# Editing a minibinder against a DUF1353 protein

The target is a DUF1353 domain-containing protein from Thermodesulfobacteriota.

Target sequence: MNRACYRKLHRYKYQLMQDYEIETGLGGYSIETDYIALPPSGRMTIRQAYAWDGPSGPTIDTLTLMRGSLVHDALYQLLRLEALPSKEKAFADKLLRTICLEDGMNHLFARIVYLGVKWFGGSSSRPGTERPDMIICVPVDN

Starting binder, 64 residues: MIKFVIKVKNEDEFREFREELIEDLKKSGDYKYHVRVAYYYDPNGDKYIYIYVYDRDDYEELLR

The predicted pose of the binder on its target:
């Protein structure tokens, strides 16, 4: 039986409509991916069409968390690719808090967000720790 | 009141996170807020941390 086999792509909530640049302070690397450039200067570019999940939960102030979540997700992608060493997870988590505070997030909320990614972001930052998407073939076999 | 919900693997993760959060709040000296942390699991076995953040003035009026 001839079947179409597919997998559900990542469940992204947001997508960049233009390139975004930010001074991360994470210098000394020279990293280039399809969507992310992190030169030795530390001035990271995240390219148009980059997609990410953004903040979770309807009870979090999305506007003050969005920019930080974009940068954090980009750095975590570099960690998963092993383009950044695992020690830089701590830097990425602290940068998330810094950006949230810059954008006006309540100090306590930013602290809770930081502790959340510090404790529970490890599985998202490590190579091969995500379960692979299930491959689905249709029509369903008899 | 504001609520944060975090899915966890087990009760040990809840206890360790709660201990660090409480210690961090003590060191910060921020007493504008009252924070309650609870562990919850549903019938499917999924486990969560609930963090409730109250403005301290509102919380004290609630207790009166």
């Amino acid at each position: 039986m001839n079947r179409a086999c597919y997998r559900k792509l990542h469940r992204y909530k947001y997508q960049l409509m233009q390139d975004y640049e930010i001074e991360t302070g994470l210098g000394g690397y020279s990293i280039e991916t399809d969507y992310i450039a992190l030169p030795p200067s530390g001035r990271m570019t995240i390219r148009q069409a980059y997609a990410w999940d953004g903040p979770s939960g309807p009870t979090i102030d999305t506007l003050t968390l969005m920019r930080g979540s974009l940068v954090h997700d980009a750095l975590y992608q570099l960690l998963r690719l092993e383009a950044l060493p695992s020690k830089e997870k701590a830097f990425a988590d602290k940068l998330l808090r810094t950006i949230c505070l810059e954008d006006g997030m309540n100090h306590l909320f930013a602290r809770i967000v930081y502790l959340g990614v510090k404790w529970f972001g490890g599985s998202s930052s490590r190579p091969g720790t995500e379960r692979p998407d299930m491959i689905i073939c249709v029509p369903v076999d008899n | 009141m504001i609520k944060f919900v975090i899915k966890v693997k087990n009760e040990d993760e809840f206890r360790e996170f709660r201990e660090e959060l409480i210690e961090d709040l003590k060191k910060s000296g921020d007493y504008k807020y009252h924070v309650r942390v609870a562990y919850y699991y549903d019938p499917n076995g999924d486990k969560y941390i609930y963090i409730y953040v109250y403005d301290r003035d509102d919380y004290e009026e609630l207790l009166r």

All structures and binding effects described here are computed, not measured.

## The binder's first helix and its strands

The first variant carries E16→N and D24→A, and by the model's reckoning it binds more weakly than the template, which for now is the starting design. Both edits remove a negative charge from the binder's first helix. Neither design has a reliable placement on the target, so contacts cannot explain the loss.

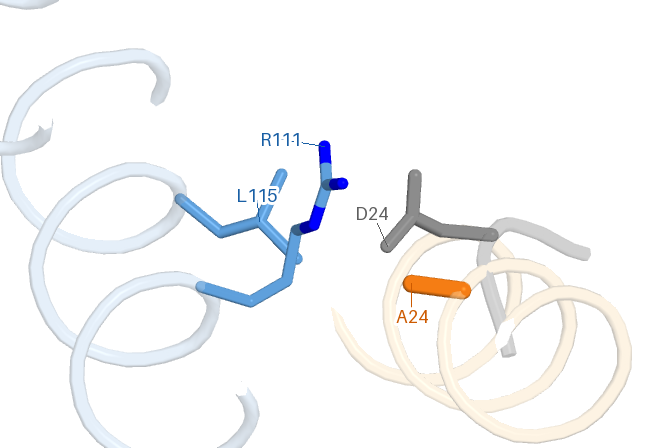
Binder edit D24→A near target R111 and L115, with the old side chain gray, the new one orange and target residues blue. Dashes in these pictures mark polar contacts in a single prediction; the text goes by what most predictions agree on, which may be fewer bonds.

F14→H, compared with the template, is predicted to reduce affinity. A hydrophobic ring in the same helix becomes smaller and more polar, and the binder's position remains uncertain.

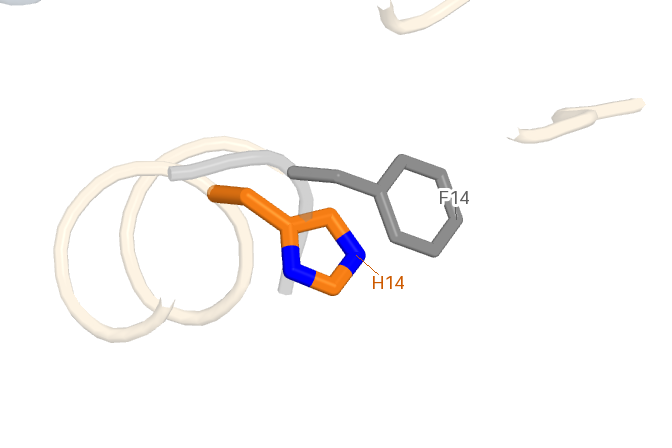
Binder edit F14→H, with no target residue close enough to draw.

Introduced alone, D24→A is a predicted setback for binding. Trimming this carboxylate to a methyl group is therefore unfavorable even without E16→N, though there are still no dependable contacts to show why.

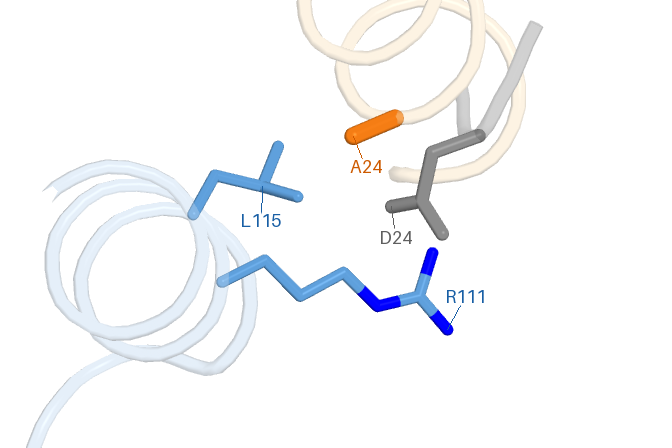
Binder edit D24→A near target R111 and L115.

The variant with I2→T and F4→M is modelled as a weaker binder than the template. The first strand gains a hydroxyl and trades an aromatic ring for a flexible chain. The docking stays unresolved, and neither edit can be blamed individually.

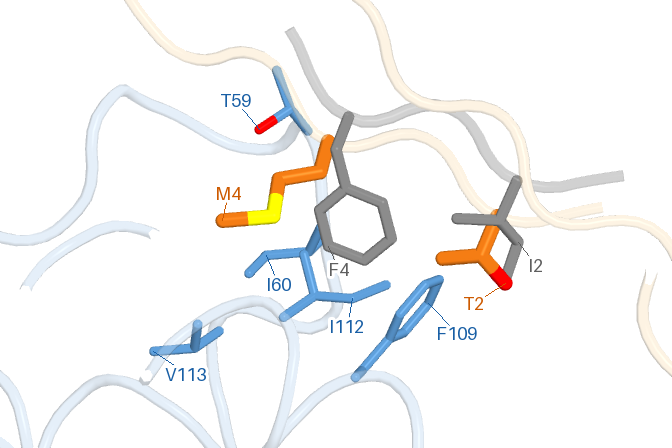
Binder edits F4→M and I2→T near target T59, I60, F109, I112 and V113.

L25→V is predicted to preserve affinity. The shorter helix side chain just grazes target L108, a contact that brings no evident benefit, and the template stays unchanged.

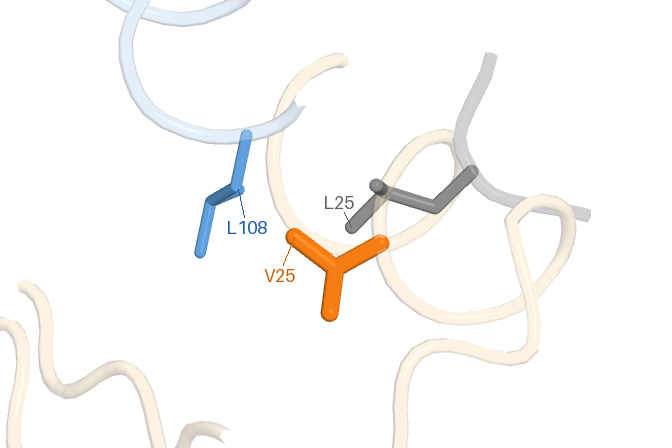
Binder edit L25→V near target L108.

Together, S28→E and I49→A are a neutral change for predicted binding. One adds a charge to the helix and the other cuts back a hydrophobic side chain on the third strand. Without a settled binding mode, this says little about either position.

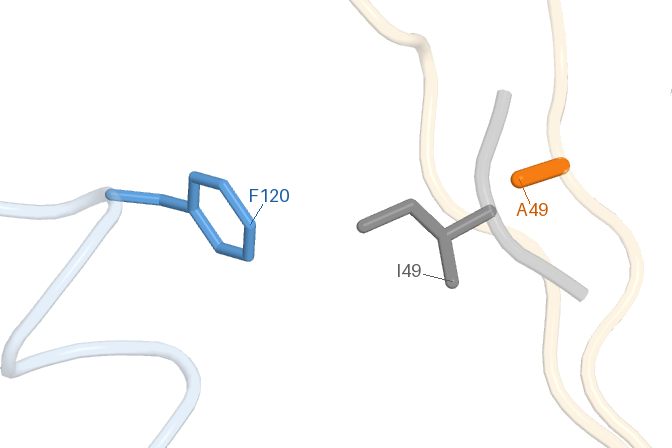
Binder edit I49→A near target F120.

By the model's reckoning, the variant with K9→E and E13→Q binds about as well as the template. The charge in the loop after the first strand is reversed and a helix charge is neutralized, but the binder still finds no definite site.

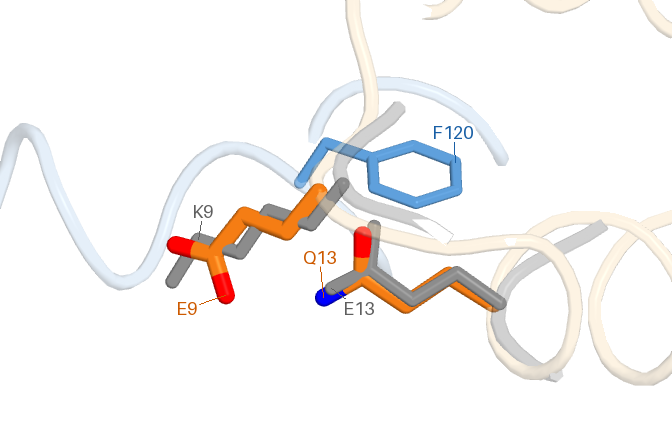
Binder edits E13→Q and K9→E near target F120.

K3→T with F17→H is expected to reduce affinity. The first strand loses a positive charge and the helix loses a hydrophobic ring. Once more, the placement is too uncertain to supply a reason.

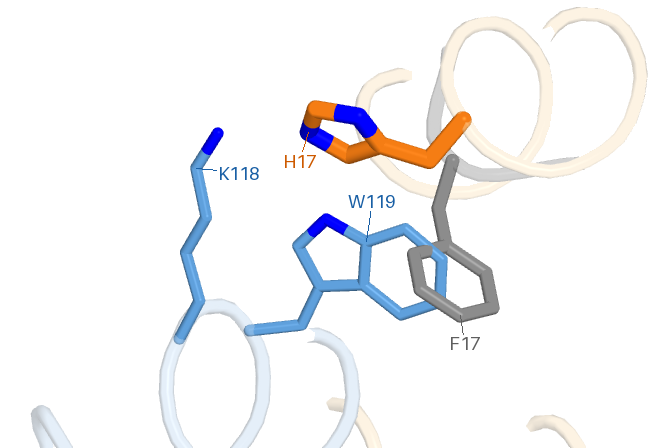
Binder edit F17→H near target K118 and W119, with the old binder laid onto the new pose.

## The first strand and the adjoining loop

Introduced together, I2→T and I6→F are a large improvement for predicted binding. The binder now has a well-defined position. Its T2 rests against target I60 and F109, while its F6 lies on target I112, G116 and F120.

Glycine has no side chain, so target G116 plausibly leaves a hollow in the helix surface where a broad ring can sit between hydrophobic neighbors. I2→T gave no gain alongside F4→M, which hints that I6→F matters, but neither edit is tested alone. This variant becomes the template.

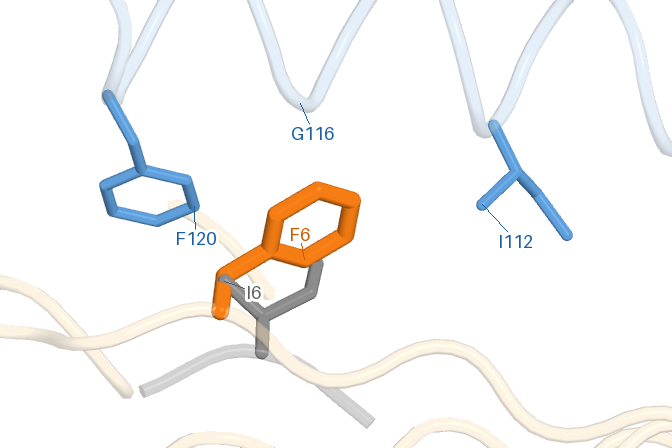
Binder edit I6→F near target I112, G116 and F120.

The variant adding K9→E and E16→N is, in the model, a stronger binder than the template. Binder K9 had no lasting contact, whereas E9 forms a salt bridge with target R126. Binder N16 leans on target W119, as E16 did. Elsewhere, binder F17 gains contact with target G116, and binder E13 and E20 stop packing against W119.

The new charge pair is a reasonable explanation, although the edits are not separated. Each appeared earlier without a gain, with a different partner and in a binder lacking a settled site. Both are carried forward.

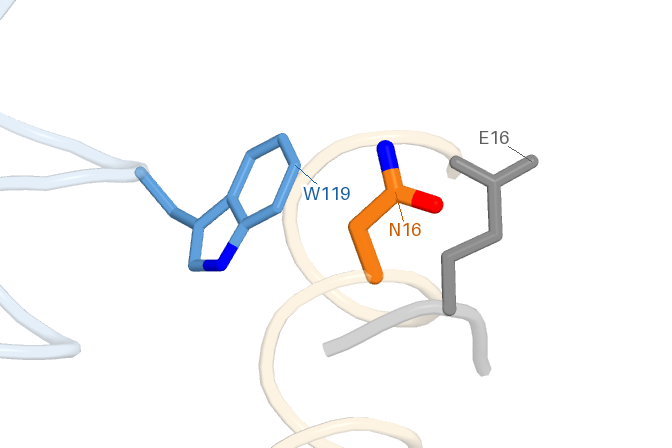
Binder edit E16→N near target W119.

K3→S with V53→M is predicted to reduce affinity sharply. In the template, binder K3 hydrogen-bonds to target T59, including a backbone-to-backbone link, and binder V53 sits against target F109. The variant loses its defined placement altogether.

Serine retains the backbone groups, but it favors strands less than the original residue may require, and the longer methionine could crowd F109. Either edit, or both, could be responsible.

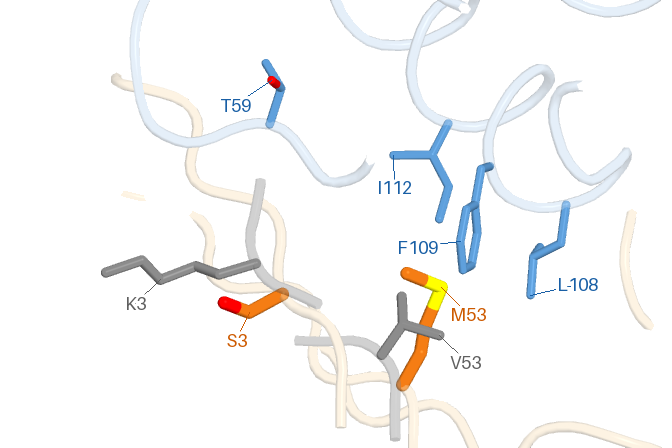
Binder edits V53→M and K3→S near target T59, L108, F109 and I112.

## The helix face

E19→D is a neutral change for predicted binding. Neither acid makes a sustained contact with the target, which probably explains why shortening it matters so little. Binder L21 picks up contact with target I112, but the edit is not kept.

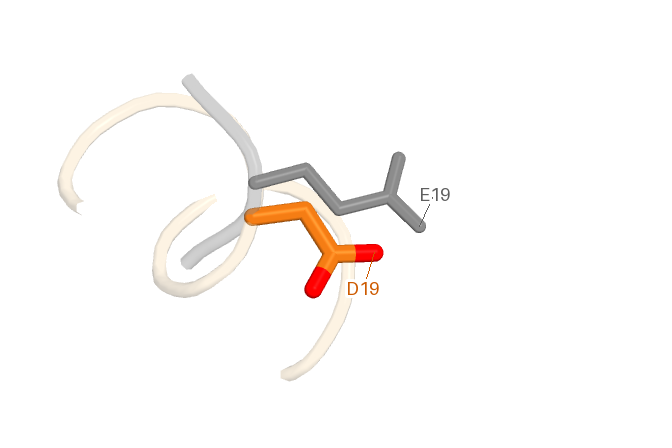
Binder edit E19→D, with no target residue close enough to draw.

By the model's reckoning, the variant with E20→D and K27→E is as good a binder as the template. Binder E20 forms salt bridges with target R111 and K118, lies against L115 and hydrogen-bonds to W119. The shorter D20 gives up R111, keeps the rest and adds packing against W119, which may compensate. Binder position 27 has no persistent target contact with either charge. Neither edit is kept.

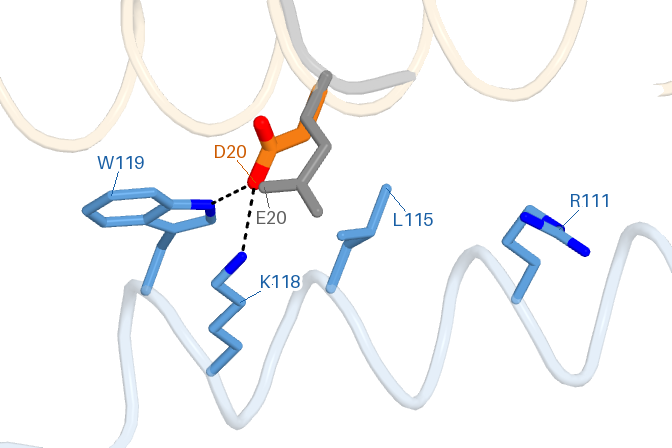
Binder edit E20→D near target R111, L115, K118 and W119.

## The third strand and the neighboring helix

I49→V, compared with the template, is predicted to enhance affinity. Both side chains touch target F120, and valine does so with one carbon fewer while keeping the branched shape that suits a strand. Packing is lost between binder F4 and target I60, and between binder D24 and target R111.

The contacts do not explain the gain, though a slightly smaller side chain may let the binder settle more comfortably around F120. This variant becomes the template.

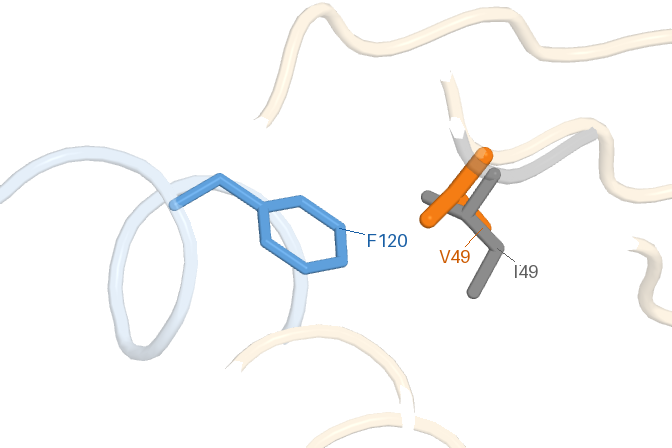
Binder edit I49→V near target F120.

Introduced alone, S28→E makes little difference to predicted binding. Binder S28 had no regular target contact, and E28 forms a salt bridge with target R111. However, binder E20 loses its own bridge to R111, and binder F4 loses contact with target P58. The arginine seems merely to exchange partners, and the edit is set aside.

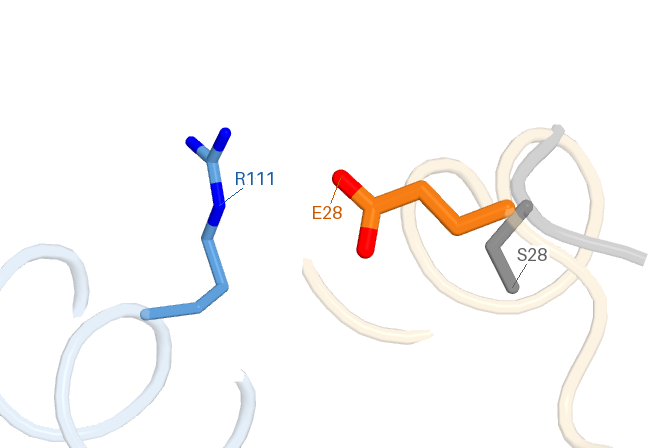
Binder edit S28→E near target R111.

The variant with F14→H and E20→D is computed to bind more weakly than the template. Binder position 14 only brushes target F120 with either ring. Binder D20 again loses the bridge to target R111 while holding L115, K118 and W119. Binder F4 and D24 regain their packing against target I60 and R111, respectively.

Since E20→D was tolerated in an earlier pair and F14→H was unfavorable alone, histidine is the likelier cause. F14 may support the binder's own fold more than the interface.

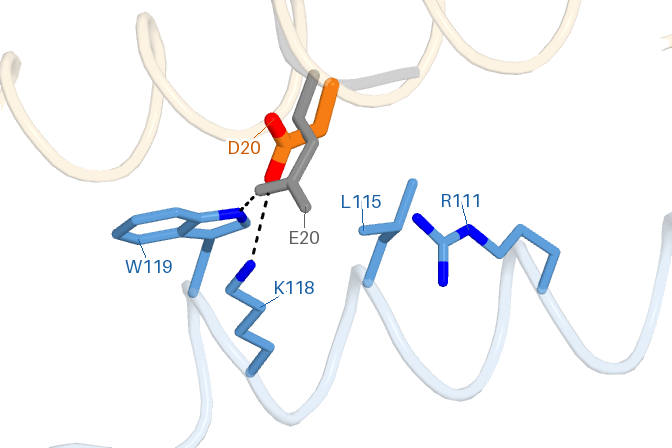
Binder edit E20→D near target R111, L115, K118 and W119.

V49→Y is predicted to reduce affinity greatly. Binder V49 nestles against target F120, but tyrosine keeps no stable contact with the target. Binder I51 also loses target I112, while binder F6 gains it and binder F4 gains target I60. The large ring probably does not fit and shifts the surrounding packing, consistent with valine outperforming isoleucine here.

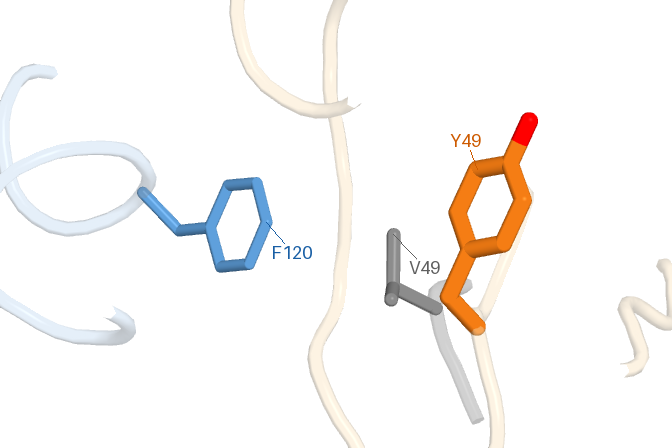
Binder edit V49→Y near target F120.

Together, F14→T and D24→S are a setback for predicted binding. Binder T14, like F14, scarcely reaches target F120. Binder S24 touches and hydrogen-bonds to target R111, but cannot supply the salt bridge that D24 made. Binder F4 also loses target P58.

The lost charge pair and the lost hydrophobic bulk could both contribute. Every variant replacing binder F14 or D24 has fared worse in the predictions.

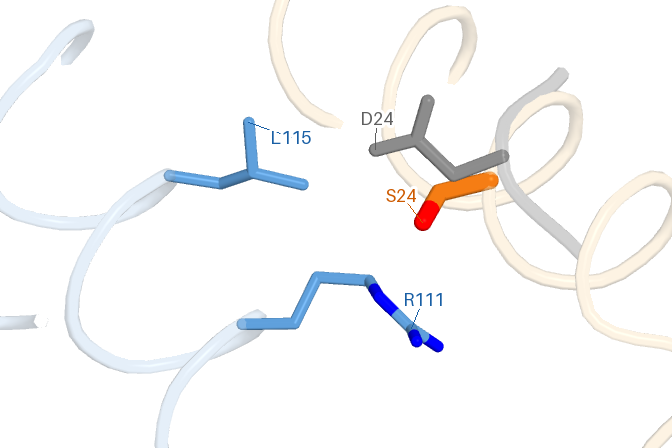
Binder edit D24→S near target R111 and L115.

## What this target wants from a binder

The best design overall carries I2→T, I6→F, K9→E, E16→N and I49→V. It is predicted to bind far better than the starting design, with a confidently modelled interface.

Final binder: MTKFVFKVENEDEFRNFREELIEDLKKSGDYKYHVRVAYYYDPNGDKYVYIYVYDRDDYEELLR

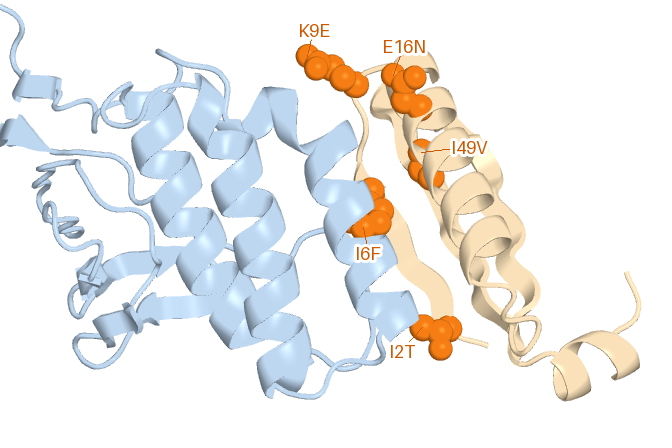
The whole final complex, with the target pale blue, the binder pale orange and the side chains that differ from the start shown as orange spheres.

The predictions favor a strand laid along the target's loop, with binder K3 and V5 making backbone hydrogen bonds to target T59 and G57. Beside it, binder T2 covers target I60 and F109, and binder F4 covers target P58, F109 and I112.

At the center, they favor hydrophobic cover for the target's helix. The aromatic rings of binder F6 and F17 lie over target G116 and F120, with F17 also reaching L115 and W119. Compact aliphatic side chains fill in around them: binder V8 and V49 on target F120, L21 and I51 on I112, and V53 on F109. Several of these positions are never edited, so their roles rest on modelled contacts alone.

Around the rim, the favored design answers the target's positive charges with acids: binder E9 for R126, E20 for R111 and K118, and D24 for R111. Binder N16 rests on target W119, and binder Y33 hydrogen-bonds to target N106 while touching L108.

The predictions argue against a bulky ring at binder position 49, removing the charge at 24, polar replacements for F14, and the pairing of K3→S with V53→M. Another acid aimed at target R111 offers no expected gain.